The target was a transglycosylase SLT domain-containing protein from Aeromonas.

Target sequence: MKVSFAAILLFMAFQLQAKNYIQIPPEFFKVSGEKNVPADLLFAITLAESKLKTNKGRVLPWPWTVNHRGTPLRFSTRKEMYDYCQGLVNKGDRLFDVGFAQVNWRWHSERFESLWDATEPLTNLRGAASYLRERYDVTGNWWVAVGEYHNPGDINLARNYSNTVRKIWHGISADLEPKKGN

Starting minibinder sequence: MSNIILEEVAPGKGVFEVEVDGKYVFVYLNDDDGSLMFIAINYNNDDGDVTNESIKEKAEEAKEAVKKYLAEQ

Predicted structure:
Amino acid sequence: MKVSFAAILLFMAFQLQAKNYIQIPPEFFKVSGEKNVPADLLFAITLAESKLKTNKGRVLPWPWTVNHRGTPLRFSTRKEMYDYCQGLVNKGDRLFDVGFAQVNWRWHSERFESLWDATEPLTNLRGAASYLRERYDVTGNWWVAVGEYHNPGDINLARNYSNTVRKIWHGISADLEPKKGN
Amino acid sequence: MSNIILEEVAPGKGVFEVEVDGKYVFVYLNDDDGSLMFIAINYNNDDGDVTNESIKEKAEEAKEAVKKYLAEQ
């Protein structure tokens, strides 16, 4: 009988403070309606692609995120991110994922009026949502579409990505309809 | 009125964290046109009932707080 009441309370406090819930912001429901994709799925993809955790444990997709040929980069400002990506383009290198939803520039630049526009978080999200919808229209299955969003050419990488997004999706799948109360 | 606390996530970055009654709303300031976009909302489990309507209200309060802050700069 050496487990003290204080030790039990510390264990319980540790478990309670490990939980941080995230809600889908209104802008994701707006884009969901515009592009006919599920808002929770779109937000889960955005988190999978650009998640940042603050020192107080809060979580957001970080809009100034780049992946250049597998190297993850984060910027303090939209302009710093843009200048980096434009520098790559000036050298003939278009193989990077840019912004809020990590849209690959080599394959999706035609969805945007400019690279600068693609760095804007809402514009970036709209381009990503359009592509996700296109993958769903082809596949008829949202989880297959999510995998193809990341990698349409490698089924194993697509499945791994889809599983990652599904785990995030479970963590944000709040029942936003008031059915549970009775 | 709600209890509102505002902090910039990174001063000069245009991303704000606004606490509205136990919700933590992240808002992006668009430097092209000065518009505001919601990018995330965080909360603890004991914040009570969470609905689309309550989230929308908290988000609009956060947007107004950022507008006030910017007007004072």
């Amino acid at each position: 009988m050496k487990v003290s009441f204080a030790a039990i309370l510390l264990f319980m406090a540790f478990q309670l403070q490990a939980k941080n819930y995230i809600q889908i912001p209104p802008e994701f429901f707006k884009v969901s309606g515009e592009k006919n994709v599920p808002a929770d799925l779109l937000f889960a993809i955005t988190l999978a692609e650009s998640k940042l955790k603050t020192n107080k444990g809060r979580v957001l997709p970080w809009p100034w995120t780049v992946n250049h040929r597998g190297t993850p980069l984060r910027f303090s400002t939209r302009k710093e991110m843009y200048d980096y990506c434009q520098g790559l383009v000036n050298k003939g290198d278009r193989l990077f994922d840019v912004g809020f939803a990590q849209v690959n520039w080599r394959w999706h630049s035609e969805r945007f009026e400019s690279l600068w526009d693609a760095t804007e978080p809402l514009t970036n999200l709209r381009g990503a949502a359009s592509y996700l919808r296109e993958r769903y229209d082809v596949t008829g299955n949202w989880w297959v579409a999510v995998g193809e969003y990341h990698n349409p050419g490698d089924i194993n990488l697509a499945r791994n990505y889809s599983n990652t997004v599904r785990k995030i999706w479970h963590g944000i799948s709040a029942d936003l309809e008031p059915k549970k109360g009775n | 009125m709600s209890n509102i606390i505002l902090e910039e996530v990174a001063p000069g970055k245009g991303v704000f964290e606004v606490e509205v009654d136990g919700k933590y709303v992240f808002v992006y300031l668009n430097d092209d046109d000065g518009s505001l976009m919601f990018i995330a909302i965080n909360y603890n489990n004991d914040d009570g009932d969470v609905t689309n309507e309550s989230i929308k209200e908290k988000a609009e309060e956060a947007k107004e707080a950022v507008k006030k802050y910017l007007a004072e700069q």

Every structure and effect on binding described here was predicted by computation, not measured.

## Round 1: D31R

Binder Asp31, on strand 3, had no consistent target contact. Changing it to arginine strengthened predicted binding, and this variant became the running best. Arg31 formed a salt bridge with target Glu120 and lay against Leu122. A long, positive side chain probably suited this acidic neighbor better than a short, negative one.

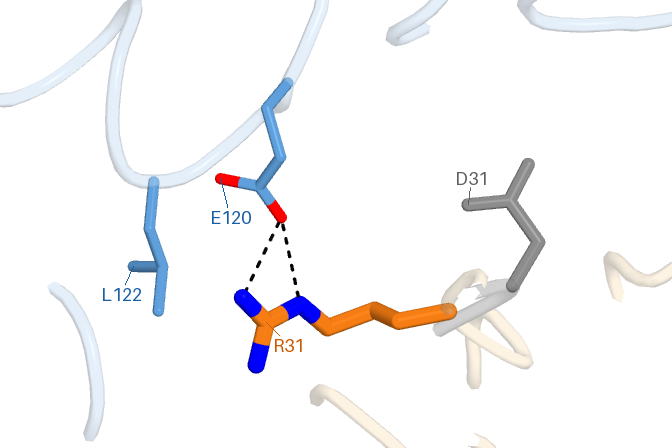
D31R with the old binder laid onto the new pose, showing the old side chain in gray, the new in orange, and target Glu120 and Leu122 in blue. Only one of the repeated predictions is pictured each time, with dashes for its possible hydrogen bonds; a bond that most other predictions lack is treated as absent in the text.

## Round 2: F38Y+D46N+T51Y

On binder strand 4, Phe38 rested on target Pro25 and Pro26 and made a backbone hydrogen bond to Glu27. Loop residues Asp46 and Thr51 grazed target Ala18 and Leu176, respectively. The calculation strongly disfavored the combination. No reliable pose emerged, so the contacts could not explain the loss.

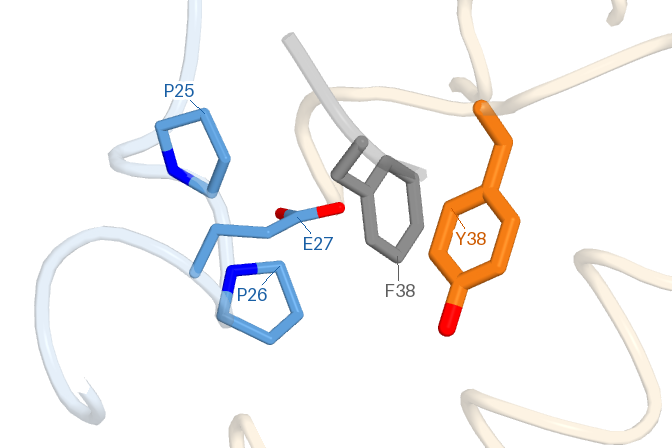
F38Y beside target Pro25, Pro26 and Glu27.

## Round 3: F38L+N45D

Leucine replaced binder Phe38 at the same prolines, and aspartate replaced Asn45, a loop residue touching target Tyr21. Predicted binding was much weaker. The pose shifted: Leu38 kept only target Pro26, while Asp45 met target Lys19 and Tyr21. The effects of the two changes could not be separated.

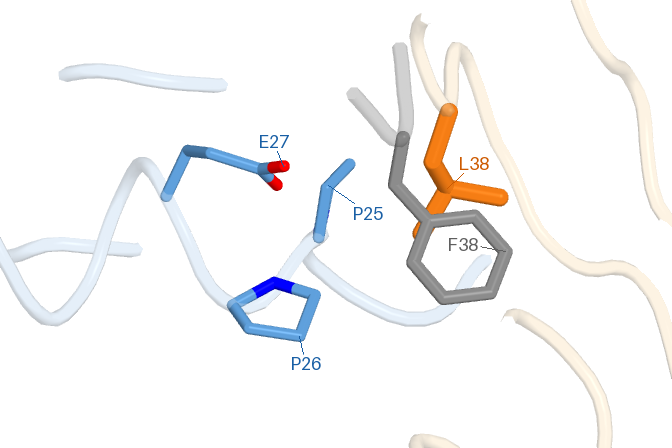
F38L beside target Pro25, Pro26 and Glu27.

## Round 4: N45D+N52D

N45D, beside target Tyr21, was now paired with a change in the binder's helix. There Asn52 hydrogen-bonded to target Gln23 and to the backbone of Leu176 and Glu177. This pair was heavily disfavored. The binder moved, Asp52 had no lasting contact, and Asp45 only brushed target Lys19 and Tyr21. Negative charge near target Glu177 may have contributed.

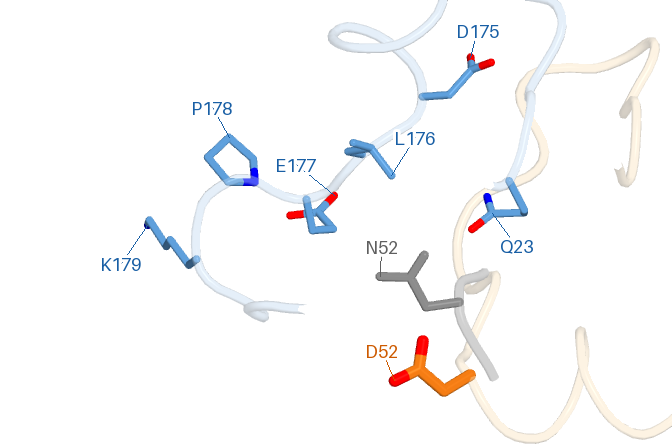
N52D with target Gln23 and the stretch from Asp175 to Lys179.

## Round 5: L29I+R31P+D46E

On binder strand 3, Leu29 nestled against target Pro63, Trp64 and Pro121, and Arg31 engaged target Glu120 and Leu122. The loop's Asp46 skimmed target Ala18. Predicted binding fell sharply, and the binder could not be placed with confidence. Proline cannot form a salt bridge and often disrupts strands, making it a plausible but unproven cause.

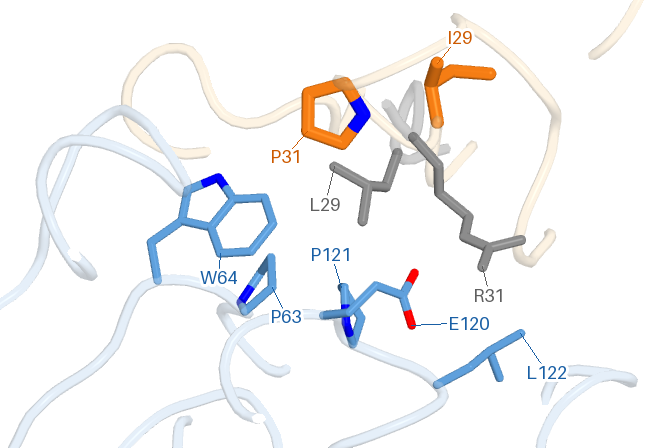
L29I+R31P laid onto the earlier design's pose, with target Pro63, Trp64, Glu120, Pro121 and Leu122.

## Round 6: P11V

Pro11, in a binder loop, made only glancing contact with target Ser76. Valine left predicted binding about the same and was not kept. It reached target Leu52 and Trp62 and made a backbone hydrogen bond to Ser76, but binder Val9 lost its contact with Trp62, perhaps cancelling the gain.

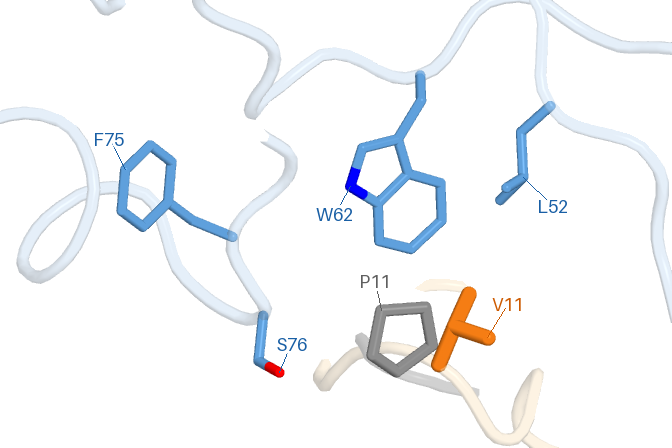
P11V among target Leu52, Trp62, Phe75 and Ser76.

## Round 7: F38N

Binder Phe38, which covered target Pro25 and Pro26, became asparagine. The calculation disfavored this by a wide margin. Asn38 retained the backbone hydrogen bond to target Glu27 but left both prolines. Proline rings offer a nonpolar surface, which a small polar amide probably covered poorly.

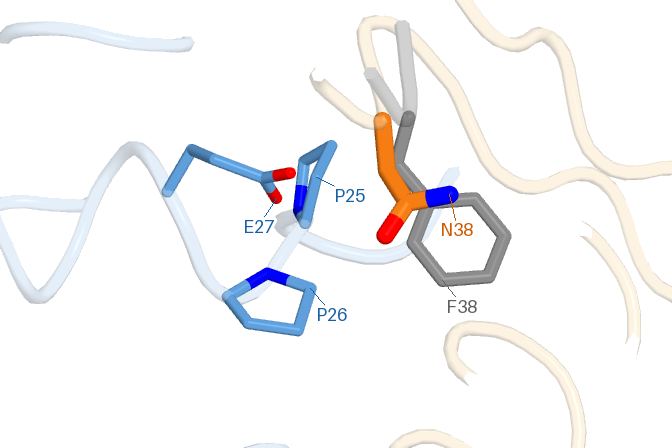
F38N beside target Pro25, Pro26 and Glu27.

## Round 8: Y43R

Tyr43, on binder strand 4, paired backbone to backbone with target Tyr21, leaned on Tyr21 and Leu176, and hydrogen-bonded to Ser173. With arginine, predicted binding was weaker. Arg43 kept the packing but lost the backbone pairing and the Ser173 bond. It bonded instead to target Gln23, which binder Asn52 and Ile55 no longer engaged as before, so the new bond apparently cost more than it offered.

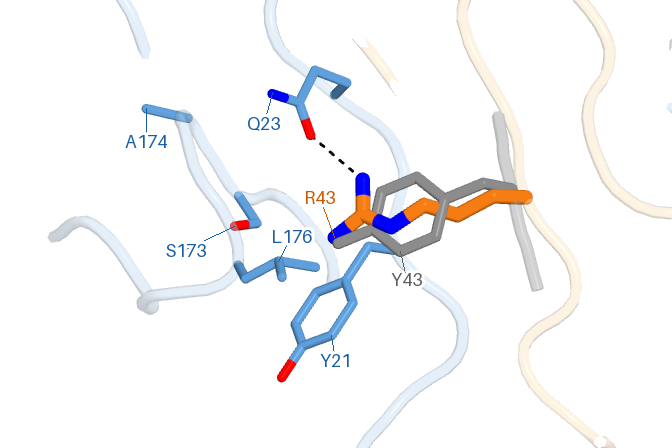
Y43R with target Tyr21, Gln23, Ser173 and Leu176.

## Round 9: L29V+I39D+N52D

Binder Leu29 touched target Pro63, Trp64 and Pro121; Ile39, on strand 4, touched target Phe100; and Asn52 bonded to target Gln23, Leu176 and Glu177. Changing them together made predicted binding far weaker. In a shifted pose, Val29 and Asp52 had no stable partners, and Asp39 traded Phe100 for a backbone hydrogen bond to target Glu27. Lost hydrophobic packing may have mattered, although the rearrangement resembled that of round 4, which also included N52D.

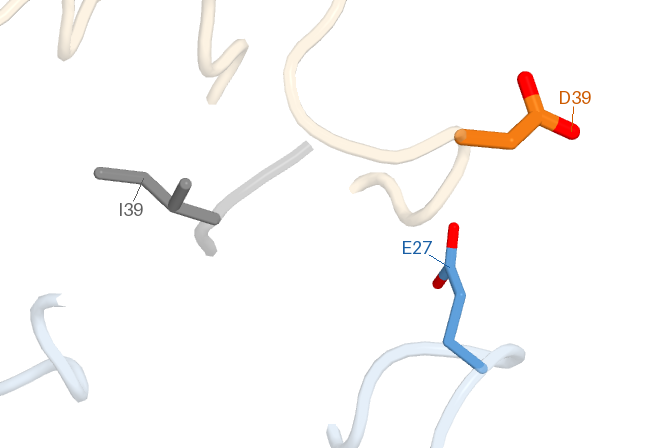
I39D near target Glu27, with the old binder laid onto the new pose.

## Round 10: L29Q

Here binder Leu29 alone was changed, at its site against target Pro63, Trp64 and Pro121. The calculation disfavored glutamine. Gln29 held only Trp64, and a salt bridge from binder Glu19 to target Arg58 also disappeared. This patch of rings seemed to prefer a hydrocarbon side chain to a polar one.

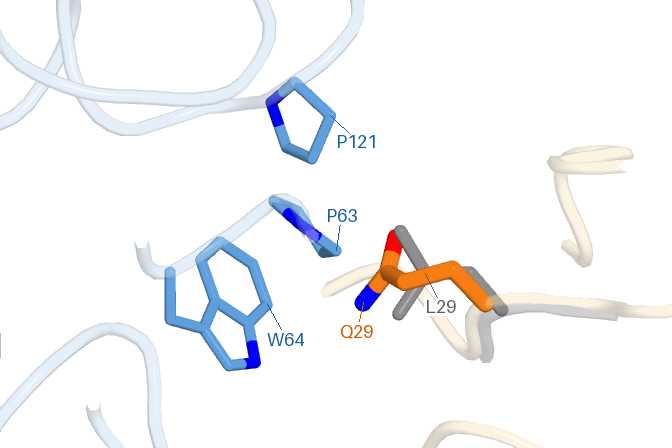
L29Q with target Pro63, Trp64 and Pro121.

## Round 11: V27H+F38L

Binder Val27, on strand 3, lay against target Leu60, while Phe38 met target Pro25, Pro26 and Glu27. The pair of changes was favored and gave the new running best. His27 stayed on Leu60, and Leu38 touched only Pro26, so the contacts did not explain the gain. F38L had also been part of the strongly disfavored pair in round 3, a reminder that a combined result says little about either change alone.

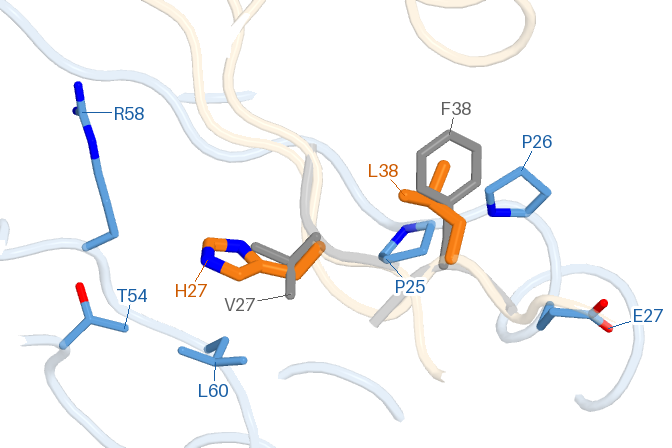
V27H+F38L with target Pro25, Pro26, Glu27, Thr54, Arg58 and Leu60.

## Round 12: E7D

Glu7, on binder strand 1, formed a salt bridge with target Lys56. The calculation was essentially indifferent to aspartate, and the running best stood. The shorter acid still reached Lys56, suggesting that length mattered little here.

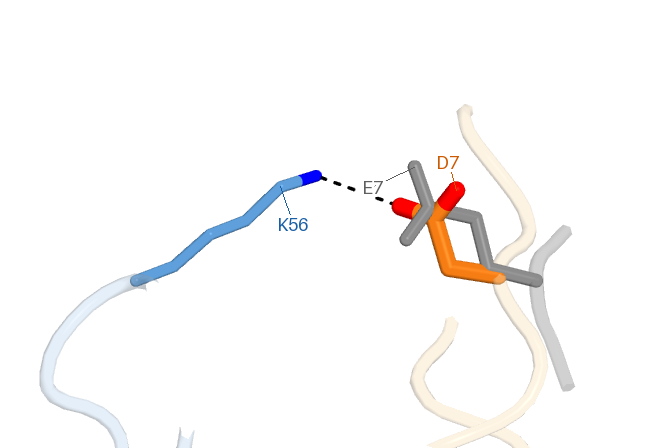
E7D beside target Lys56.

## Round 13: G12R+A40L+I55Q

In the binder, loop residue Gly12 had no regular partner, Ala40 on strand 4 sat against target Leu60, and Ile55 in the helix touched target Gln23. Predicted binding dropped steeply. There was no trustworthy pose to inspect. Leucine might have crowded a space suited to alanine, but the other changes could equally have been responsible.

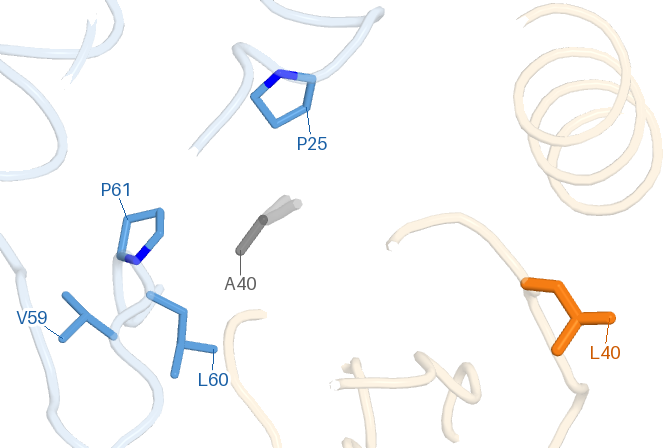
A40L laid onto the earlier design's pose, with target Pro25, Val59, Leu60 and Pro61.

## Round 14: M37F+N45D

Met37, on binder strand 4, contacted target Glu27, Phe100 and Leu122, and Asn45 touched target Tyr21. Predicted binding hardly moved, and neither change was carried forward. Phe37 kept methionine's partners and added target Pro121, while Asp45 stayed on Tyr21. Position 37 appeared to accept either large hydrophobic residue, though opposing effects could have cancelled.

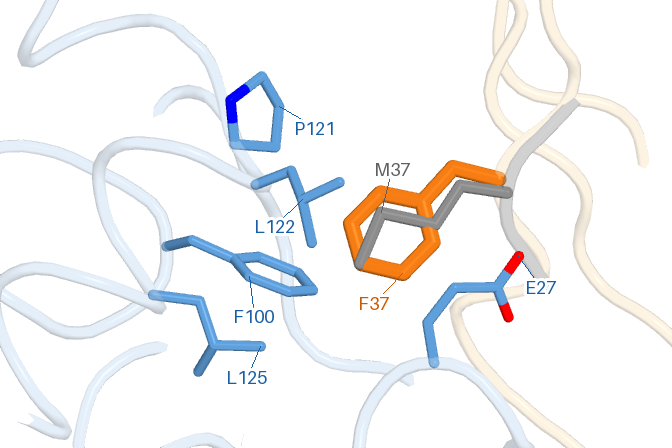
M37F among target Glu27, Phe100, Pro121 and Leu122.

## Round 15: V9Q+D32Y+I41Y

In the binder's loops, Val9 rested on target Trp62 and Asp32 formed a salt bridge with target Arg78. Ile41, on strand 4, paired its backbone with target Gln23. The calculation disfavored this set. Gln9 moved to target Thr54, Tyr32 lost the salt bridge, and Tyr41 kept its pairing while adding target Pro25 and Leu176. Binder Tyr43 also came away from target Tyr21. Together, the losses probably outweighed the added contacts.

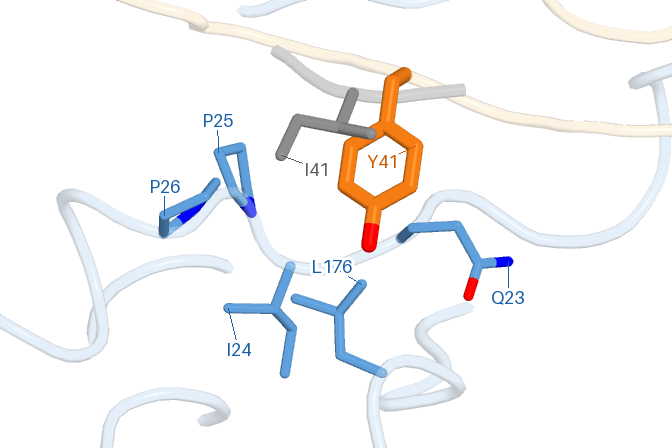
I41Y with target Gln23, Ile24, Pro25, Pro26 and Leu176.

## Round 16: R31K

Binder Arg31, which engaged target Glu120 and Leu122, became lysine. Predicted binding was about equal, so arginine stayed. Lys31 preserved the salt bridge without touching Leu122, and binder Tyr43 gained a hydrogen bond to target Asp175. Taken with round 1, this pointed to positive charge as the useful feature at position 31.

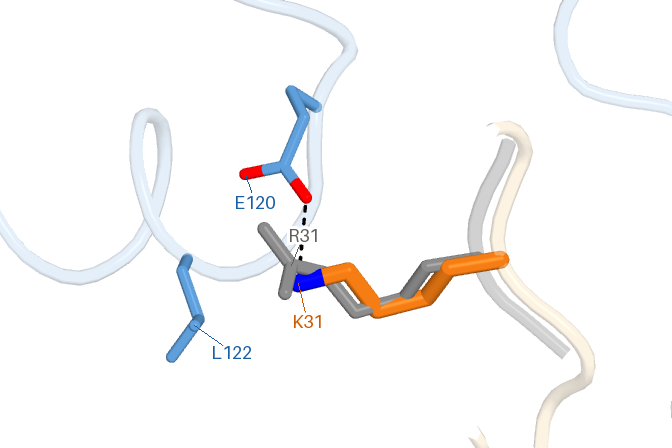
R31K beside target Glu120 and Leu122.

## Round 17: N3K+K13S+N52Q

Binder loop residues Asn3 and Lys13 had no persistent target contacts, while Asn52 in the helix hydrogen-bonded to target Gln23. Predicted binding was stronger, and all three changes entered the running best. Lys3 remained unengaged. Ser13 met target Trp62 and made a backbone hydrogen bond to Trp64, while Gln52 lay on target Leu176 and hydrogen-bonded to Glu177. Either a closer-fitting loop or the longer neutral amide could have helped.

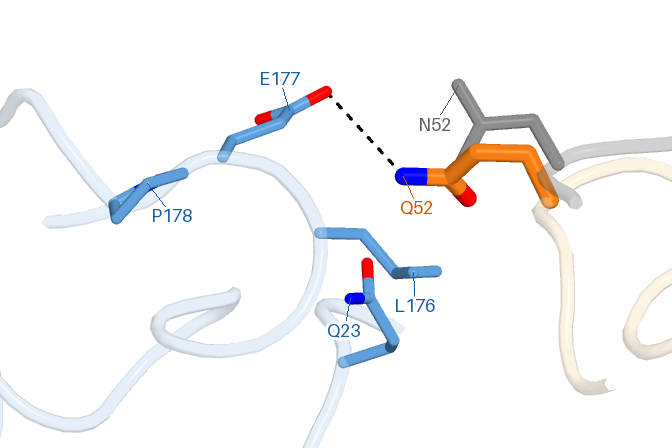
N52Q with target Gln23, Leu176, Glu177 and Pro178.

## Round 18: P11H+G12N+D46W

In the binder's loops, Pro11 and Gly12 lightly touched target Ser76 and Thr77, and Asp46 rested on target Ala18. The calculation showed no real preference, leaving the running best in place. His11 and Asn12 remained marginal, and Trp46 reached target Phe14 and Gln17. These positions seemed to be tolerant edges of the interface.

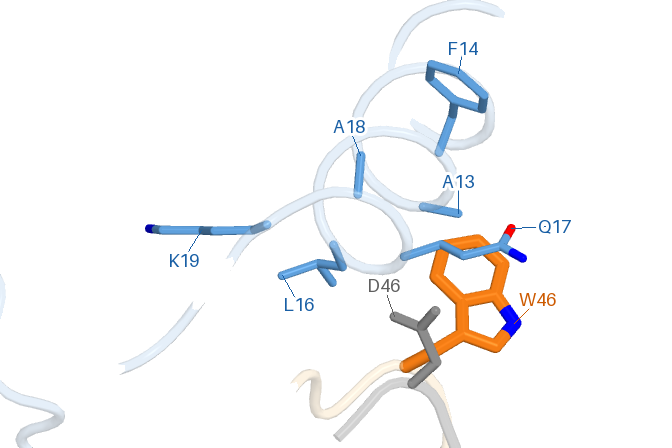
D46W with target Phe14, Gln17, Ala18 and their neighbors.

## The final design and what the predictions favored

The overall best came from round 17 and carried N3K+K13S+V27H+D31R+F38L+N52Q. Its predicted binding was much stronger than that of the starting design, and its interface was modelled with confidence.

Final sequence: MSKIILEEVAPGSGVFEVEVDGKYVFHYLNRDDGSLMLIAINYNNDDGDVTQESIKEKAEEAKEAVKKYLAEQ

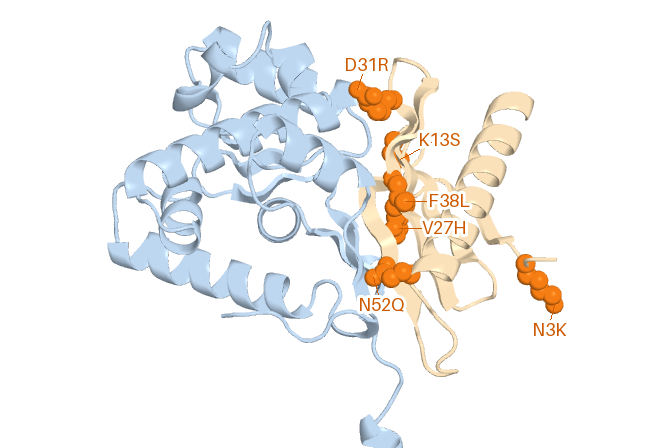
The whole final complex, with the target in pale blue, the binder in pale orange and side chains that differ from the start as orange spheres.

The predictions favored an interface carried by binder strands 3 and 4, with nonpolar side chains over the target's rings: Leu29 on target Trp64 and Pro121, methionine or phenylalanine at 37 and Ile39 on target Phe100, and phenylalanine or, alongside His27, leucine at 38 on target Pro25 and Pro26. Binder His27 and the small Ala40 met target Leu60, while Ile41 and Tyr43 paired their backbones with target Gln23 and Tyr21.

Around this core, the favored designs had a positive residue at binder position 31 for target Glu120, an acid at 32 for target Arg78, a neutral amide at 52 near target Glu177, and Val9 and Ser13 against target Trp62. The clearest things to avoid were polar amides at binder positions 29 and 38 and arginine at 43. Proline at 31, aspartate at 39 or 52, tyrosine at 38 and leucine at 40 also warranted caution, although the calculation disfavored them only in combination with other changes.